Researcher: The target is a signal peptidase from Streptomycetaceae: MPELSQGTEGTRGTLPFGPAEVSGPSMVPTLYHGDRLLVHWGARVRPGDVVVLRHPFQQDLLVVKRAAERREGGWWVLGDNSYAGGDSTDYGVVPEELVLGRVRFRFRPRKPAQRSPFALVRWALSAVRPVLCDRSASRRLRAR

The starting design is a 63-residue minibinder: EEEEEKEEEEKEEFLIMLVLMYVYAIREGDDDEESKLIIKFLLSLLNNPDDLEEFMSQMRRVQ

A model of the two together, with the target as the first chain:
């Protein structure tokens, strides 16, 4: 990975994982604002995976979307929230080199709440989830 | 006082987060190399609080 011109992920750690925090509603209901993500930088991407990418036209903007379909030279990415935009319907195919990593887990921080043991257990059962591949968006593209 | 209680609650949440990610990584773990890397990574954070703080300091915002 010495060629990463973004330069920030100089593999300080021995492993290519990093944290991210979701801002905005584009991946609702899969991800909500405030969710924290475990991202695997440089991972192979398959149709239906959720990925972090660099916006094609705003160099400093990182975006989280679902890689719905492989296209020539890259990926057609879609937000799970069809009302939010900010995906390939706005900016087209994302070149493969701008797709930076695959989202593996999301952690949803506990809200201030009762100190009830039930509330803690309920939170713990739902606080961490893997971010799963979902090919339903790709199926809808092909069905049209 | 209030800060001490809140800091303790945050430590509990964090421990639960790491354990749950570890459990999920094991459950996905057939002999997949990526799963092994995730498990190794999570164990390293569990063993080294300073490494965890550094990891969280690398937080990137994604839209």
């Amino acid at each position: 990975m010495p060629e990463l011109s973004q330069g920030t992920e100089g593999t300080r750690g021995t492993l290519p994982f990093g944290p991210a925090e979701v801002s905005g509603p584009s991946m609702v209901p899969t991800l909500y604002h405030g969710d924290r993500l475990l991202v695997h930088w440089g991972a192979r991407v398959r149709p239906g995976d959720v990925v972090v990418l660099r916006h094609p036209f705003q160099q400093d903007l990182l975006v989280v979307k679902r890689a719905a379909e492989r296209r020539e030279g890259g990926w057609w990415v879609l937000g799970d929230n069809s009302y939010a935009g900010g995906d390939s319907t706005d900016y087209g195919v994302v070149p493969e080199e701008l797709v930076l990593g695959r989202v593996r887990f999301r952690f949803r921080p506990r809200k201030p709440a009762q100190r009830s043991p039930f509330a803690l257990v309920r939170w713990a059962l739902s606080a961490v989830r893997p971010v799963l591949c979902d090919r339903s968006a790709s199926r809808r593209l092909r069905a049209r | 006082e209030e800060e001490e209680e809140k800091e303790e609650e945050e430590k509990e949440e964090f421990l639960i987060m790491l354990v749950l990610m570890y459990v999920y990584a094991i459950r996905e773990g057939d002999d997949d190399e990526e799963s092994k890397l995730i498990i190794k990574f999570l164990l390293s954070l569990l063993n080294n609080p300073d490494d965890l703080e550094e990891f969280m300091s690398q937080m990137r915002r994604v839209q």

How does it sit?

Modeller: All structures and binding changes here are computed, with no measurement to confirm them. The binder has three helices and a terminal strand. Its first helix lies along target Phe105, Phe107, Trp123 and Val128. The second covers target Leu15 and Phe17 and reaches Arg102 and Arg104, while the third meets target Pro19 and Leu38. A loop leads into the strand, which pairs with the target backbone around Glu21 and Ser23. Each mutant is compared with the template, the best design so far.

Researcher: Would you expect Met21→Ile to loosen the binder's hold?

Modeller: No, it is predicted to tighten it greatly. In the first helix, methionine rests against target Phe105. Isoleucine keeps that contact and adds Leu38 and Val128, so its branched shape probably fits this hydrophobic patch better. Binder Glu13 also shifts, gaining a salt bridge to target Arg36. This mutant becomes the template.

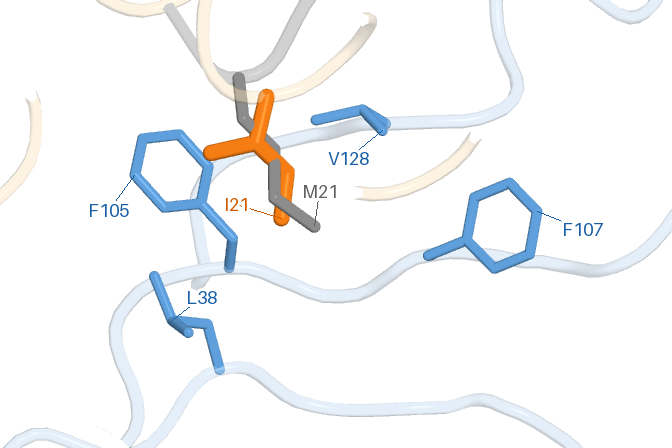
Met21→Ile, with the old side chain gray, the new one orange, and target Leu38, Phe105, Phe107 and Val128 blue. Each close-up shows one of several predicted models, with close polar atoms joined by dashes; the text follows the consensus of the predictions, so the two can differ.

Researcher: What consequence does Leu37→Val have for binding?

Modeller: Essentially none is predicted. Either side chain reaches target Phe17 from the second helix, so leucine's extra length seems dispensable. The template stays.

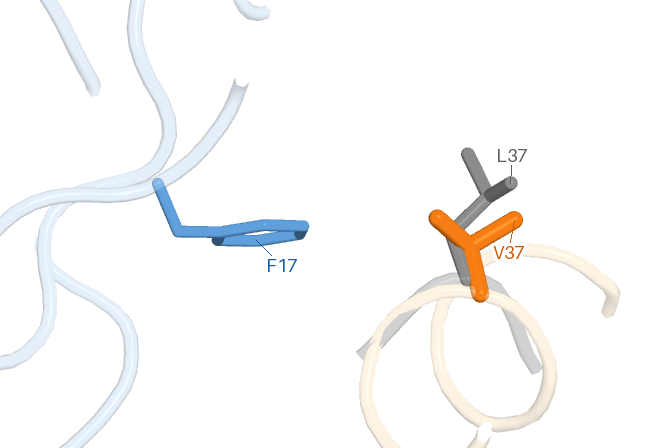
Leu37→Val beside target Phe17.

Researcher: What's the binding outcome of Gln58→Arg?

Modeller: No meaningful shift is expected. This third-helix glutamine only grazes the target. Arginine hydrogen-bonds to the backbone of target Gly10, but an exposed bond to a loop may gain little over bonding to water.

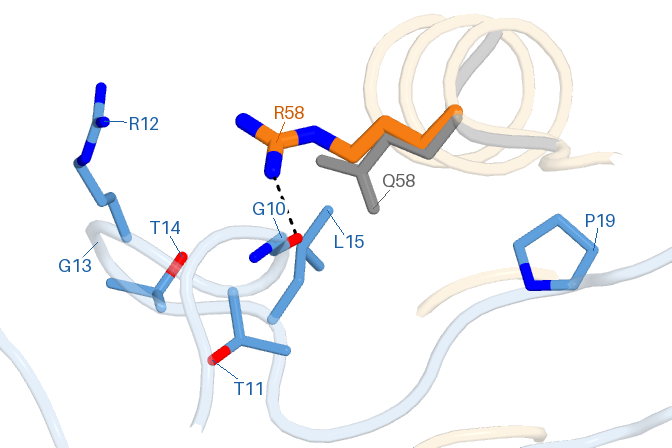
Gln58→Arg near target Gly10, Arg12, Leu15 and Pro19.

Researcher: Is the interaction likely to be reinforced by Phe55→Tyr/Gln58→Ser?

Modeller: No, it is predicted to be undermined. Binder Phe55, in the third helix, nestles among target Leu15, Phe17, Gly18, Pro19 and Leu38. Tyrosine loses Leu38, while serine, like glutamine, hardly reaches the target. The hydroxyl may suit this nonpolar site poorly, though the replacements aren't separated.

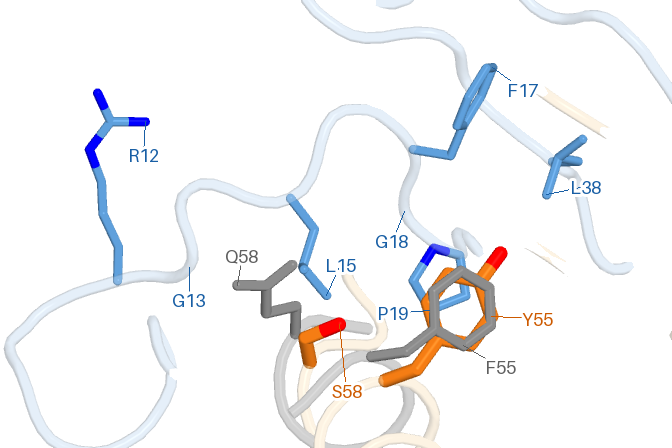
Phe55→Tyr/Gln58→Ser with target Leu15, Phe17, Pro19 and Leu38.

Researcher: Claim: Glu13→Trp/Glu34→Asp binds better than the template. Agree or disagree?

Modeller: Disagree; modelled binding is far worse. In the first helix, Glu13 pairs with target Arg36 and touches Phe107 and Pro109, whereas tryptophan merely brushes Arg110. In the second helix, Asp34 keeps the salt bridges to target Arg102 and Arg104 but loses the hydrogen bond to His40. Either loss could contribute.

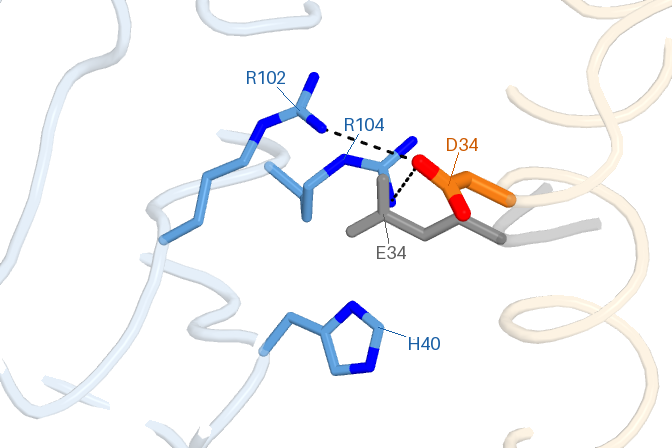
Glu34→Asp with target His40, Arg102 and Arg104.

Researcher: Would you expect Phe41→Arg to loosen the hold?

Modeller: Yes, it loosens in the prediction. This second-helix ring lies against target Leu15, Pro16 and Phe17. Arginine loses Pro16, and binder Phe55 loses target Phe17. A flexible, charged side chain is probably a poor cover for this nonpolar stretch.

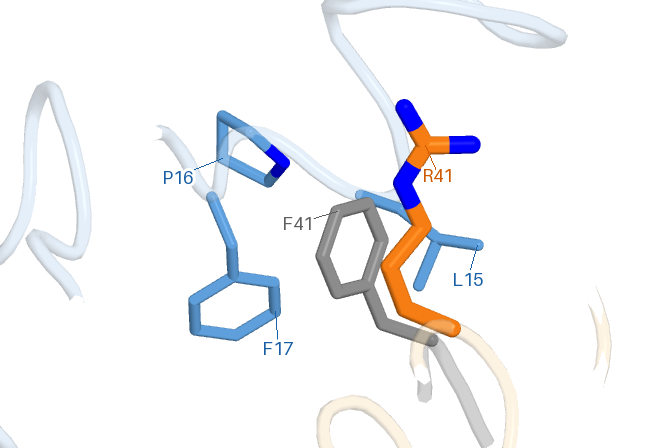
Phe41→Arg against target Leu15, Pro16 and Phe17.

Researcher: What consequence does Glu34→Asp have by itself?

Modeller: Predicted binding is about unchanged. The shorter acid again gives up target His40 and retains its salt bridges to Arg102 and Arg104. That points to Glu13→Trp as the main cause of the earlier pair's large loss.

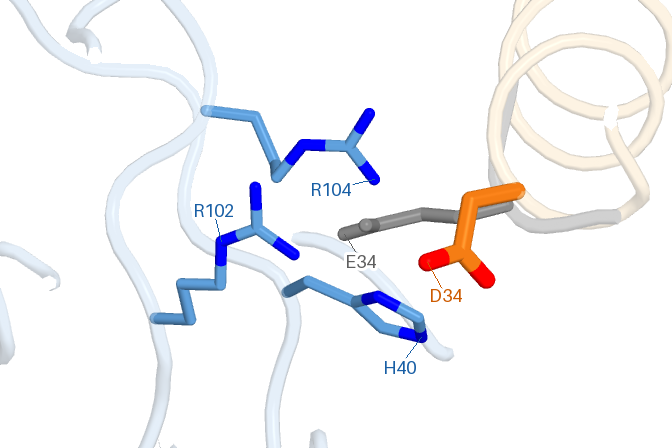
Glu34→Asp beside target His40, Arg102 and Arg104.

Researcher: What's the binding outcome of Leu37→Arg?

Modeller: No meaningful computed shift. Arginine still leans on target Phe17, presumably using its hydrocarbon stem while its charge stays in water. As with valine, the position looks tolerant.

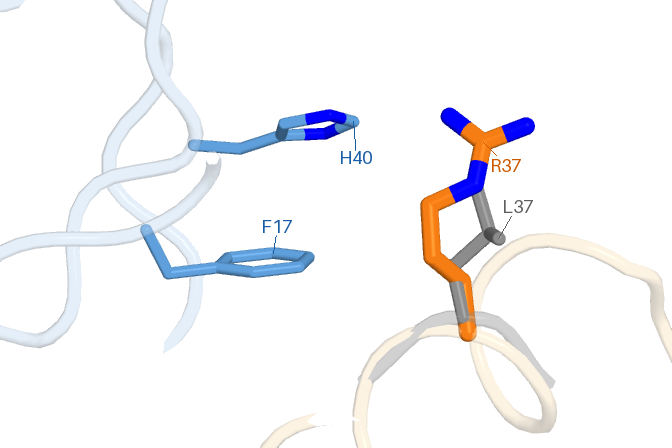
Leu37→Arg near target Phe17 and His40.

Researcher: Is Glu13→Tyr/Ser35→Trp likely to reinforce the interaction?

Modeller: No, it is expected to undermine it severely. Tyrosine touches target Phe107 and Trp123 and hydrogen-bonds to the backbone of Phe107 and Arg108, but forfeits the Arg36 salt bridge. In the second helix, tryptophan trades serine's hydrogen bond to target Arg104 for contact with Phe105. The new contacts apparently cannot repay those lost, though neither replacement can be blamed alone.

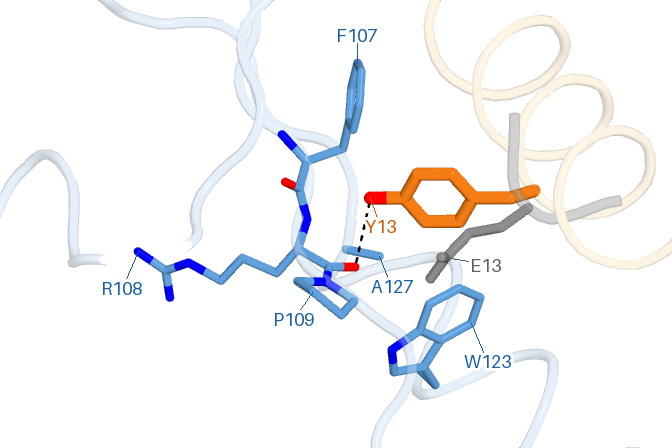
Glu13→Tyr, with the old binder overlaid on the new pose, near target Phe107, Arg108 and Trp123.

Researcher: Claim: Phe41→Tyr/Arg60→Leu is a better binder than the template. Agree or disagree?

Modeller: Disagree; it's predicted to be about equal. Tyrosine preserves the ring's contacts and adds a hydrogen bond to the backbone of target Phe17. In the strand, leucine removes a positive charge near target Arg12, touches Trp41 and maintains backbone pairing. These apparent gains bring no net benefit, and the template stays.

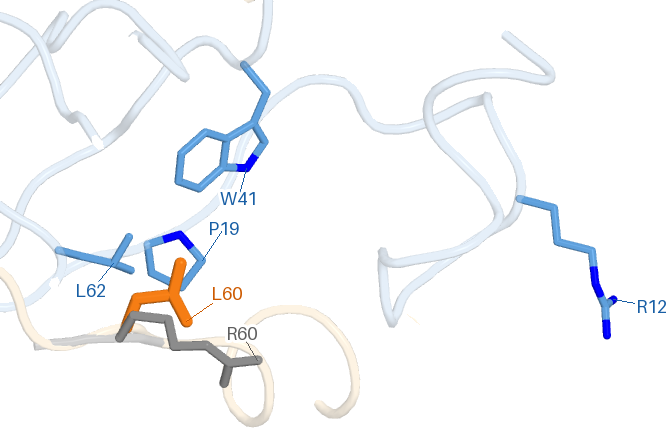
Arg60→Leu with target Arg12, Pro19, Trp41 and Leu62.

Researcher: Would you expect Met17→Ala/Asp51→Asn to loosen the hold?

Modeller: Yes, the modelled hold loosens. Met17, in the first helix, spans target Arg36 and Phe107, while alanine reaches only Phe107. Binder Glu13 also loses its salt bridge, and Ile21 its contact with target Leu38. Position 51, in the third helix, has little contact either way, so I suspect the shortened side chain at 17, without proof.

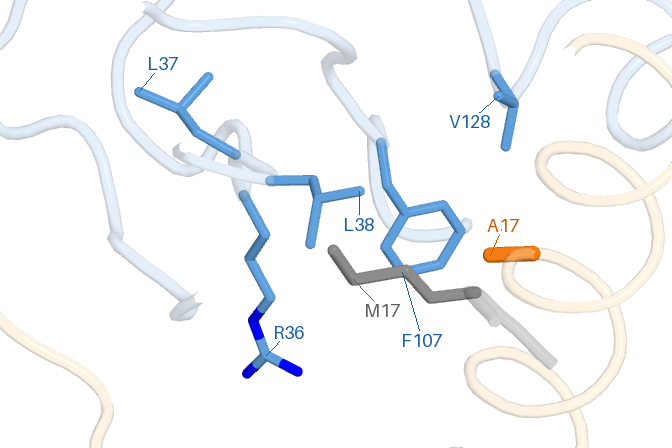
Met17→Ala near target Arg36, Leu38 and Phe107.

Researcher: What consequence does Met59→His have for binding?

Modeller: Predicted binding becomes much weaker. From the loop before the strand, methionine lies across target Pro19, Ala20, Glu21 and Arg36. Histidine only skims Glu21, and binder Glu10 and Glu13 lose their salt bridges to target Arg36. A rigid, polar ring probably cannot settle where an aliphatic chain does.

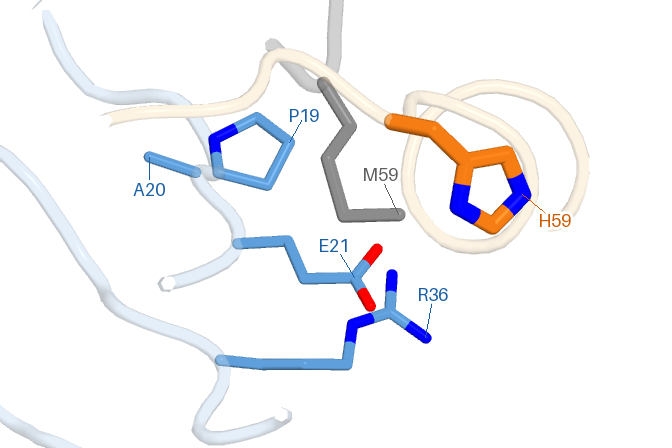
Met59→His with target Pro19, Ala20, Glu21 and Arg36.

Researcher: What's the binding outcome of Phe41→Ile/Phe55→Val?

Modeller: A large predicted reduction. Isoleucine loses target Leu15, and valine retains only Pro19 from the site that Phe55 fills. Both remain hydrophobic, which suggests that the breadth of a ring matters at one or both positions.

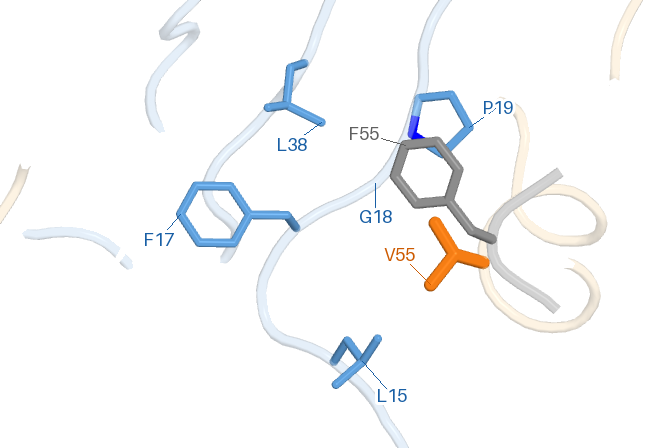
Phe55→Val among target Leu15, Phe17, Gly18, Pro19 and Leu38.

Researcher: Is the interaction likely to be reinforced by Ala25→Ile/Met59→Leu?

Modeller: Yes, it is predicted to be reinforced. Ala25, in the first helix, has no lasting contact, whereas isoleucine reaches target Phe105. Leu59 gives up target Arg36 but, unlike histidine, still covers Pro19, Ala20 and Glu21. The gain could come from wider hydrophobic coverage, a better loop fit, or both. This mutant becomes the template, keeping Ile21.

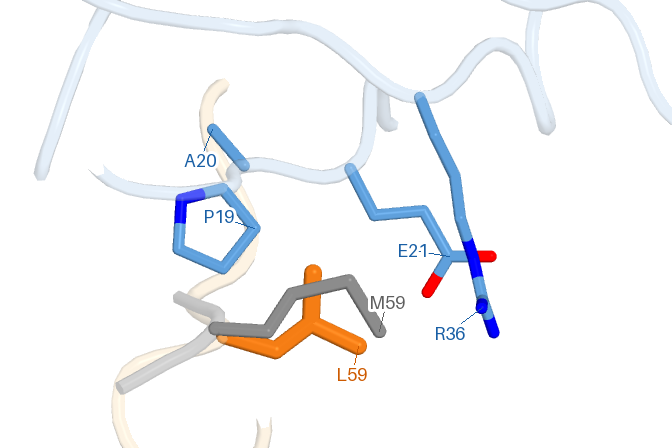
Met59→Leu with target Pro19, Ala20, Glu21 and Arg36.

Researcher: Claim: Glu34→Asn/Ser35→Gln binds better than this template. Agree or disagree?

Modeller: Disagree; computed binding is worse. Asparagine hydrogen-bonds to target Arg104, but loses His40 and the salt bridges to Arg102 and Arg104. Glutamine drops serine's faint contact with Arg104. Since aspartate was tolerated at 34, the missing charge is a plausible cause, though it isn't isolated.

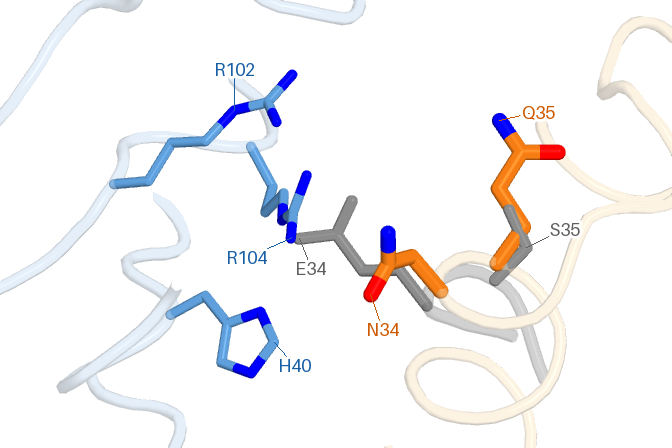
Glu34→Asn/Ser35→Gln near target His40, Arg102 and Arg104.

Researcher: Would you expect Leu37→Met/Arg60→Lys to loosen the hold?

Modeller: No, the predicted hold is much the same. Methionine keeps target Phe17 and adds His40. Lysine keeps target Leu62, adds Trp41, and pairs with the backbone of Pro19 as well as Glu21. Strand pairing uses main-chain atoms, which may explain the tolerance at 60.

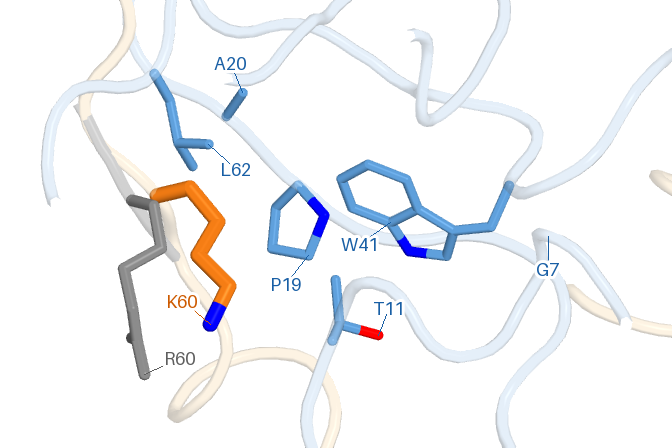
Arg60→Lys near target Pro19, Trp41 and Leu62.

Researcher: What consequence does Leu20→Phe/Leu45→Ala have?

Modeller: Modelled binding stays about level. In the first helix, phenylalanine adds target Trp123 and Ala127 to leucine's contact with Val128. Position 45, in the second helix, has no steady contact either way. Binder Asp30 loses its salt bridge to target Arg104, perhaps offsetting the extra packing.

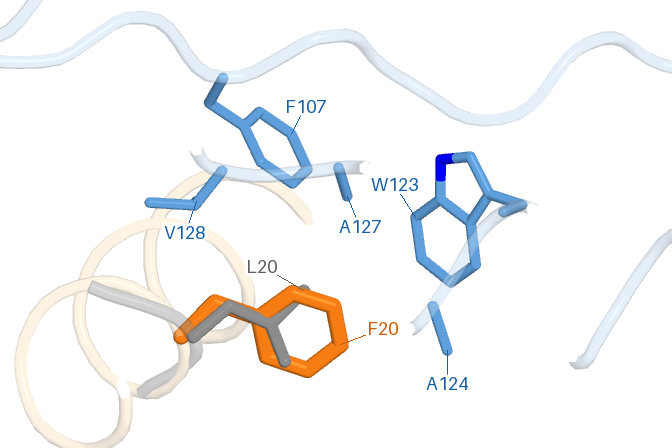
Leu20→Phe beside target Trp123, Ala127 and Val128.

Researcher: What's the binding outcome of Phe55→Pro?

Modeller: A large reduction is predicted. Proline scarcely reaches target Phe17 and Pro19, and abandons Leu15, Gly18 and Leu38. Besides vacating the site, it lacks a backbone amide hydrogen and may disturb the third helix.

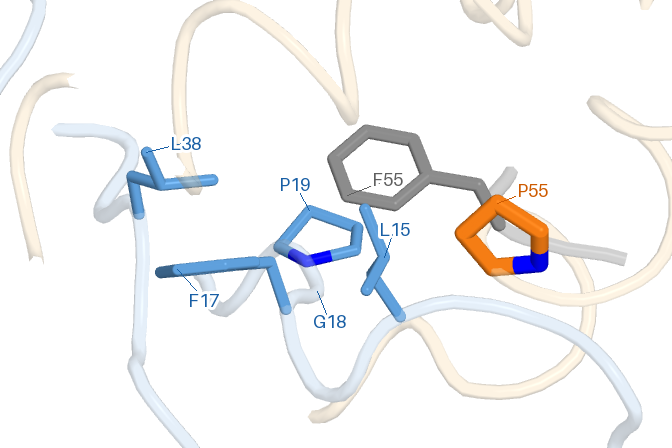
Phe55→Pro among target Leu15, Phe17, Gly18, Pro19 and Leu38.

Researcher: Which design is best overall?

Modeller: Met21→Ile/Ala25→Ile/Met59→Leu, which has a confidently modelled interface and is predicted to bind far better than the start: EEEEEKEEEEKEEFLIMLVLIYVYIIREGDDDEESKLIIKFLLSLLNNPDDLEEFMSQLRRVQ

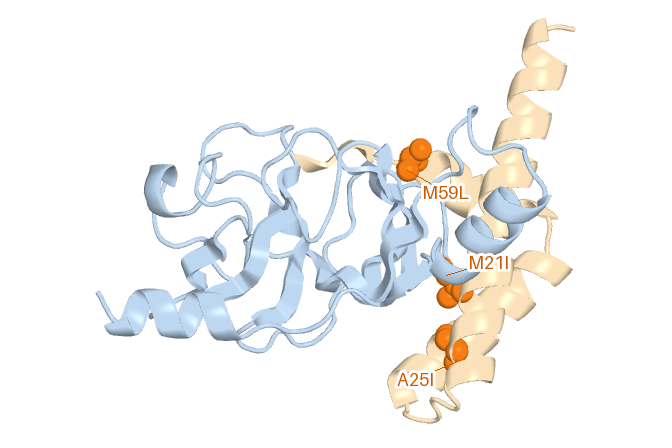
The final complex, with the target pale blue, the binder pale orange, and binder Ile21, Ile25 and Leu59 as orange spheres.

Researcher: What does this target want from a binder?

Modeller: The predictions favor branched hydrophobic side chains facing target Phe105: isoleucine at binder position 21, and possibly at 25, whose gain came together with Leu59. They favor phenylalanine at 55 and an aromatic ring at 41 over the target's Leu15 to Pro19 stretch, with leucine or methionine at 59. Acids at 13 and 34 suit target Arg36 and the Arg102 and Arg104 pair, respectively, and binder Met17 seems worth keeping, as does the strand's backbone pairing.

Binder positions 37, 58 and 60 accept some variety, and extra contacts there bring no predicted gain. The clearest things to avoid are arginine at 41, proline at 55 and histidine at 59. Paired replacements also argue against aromatics at 13, alanine at 17, a neutral residue at 34, and valine or tyrosine at 55.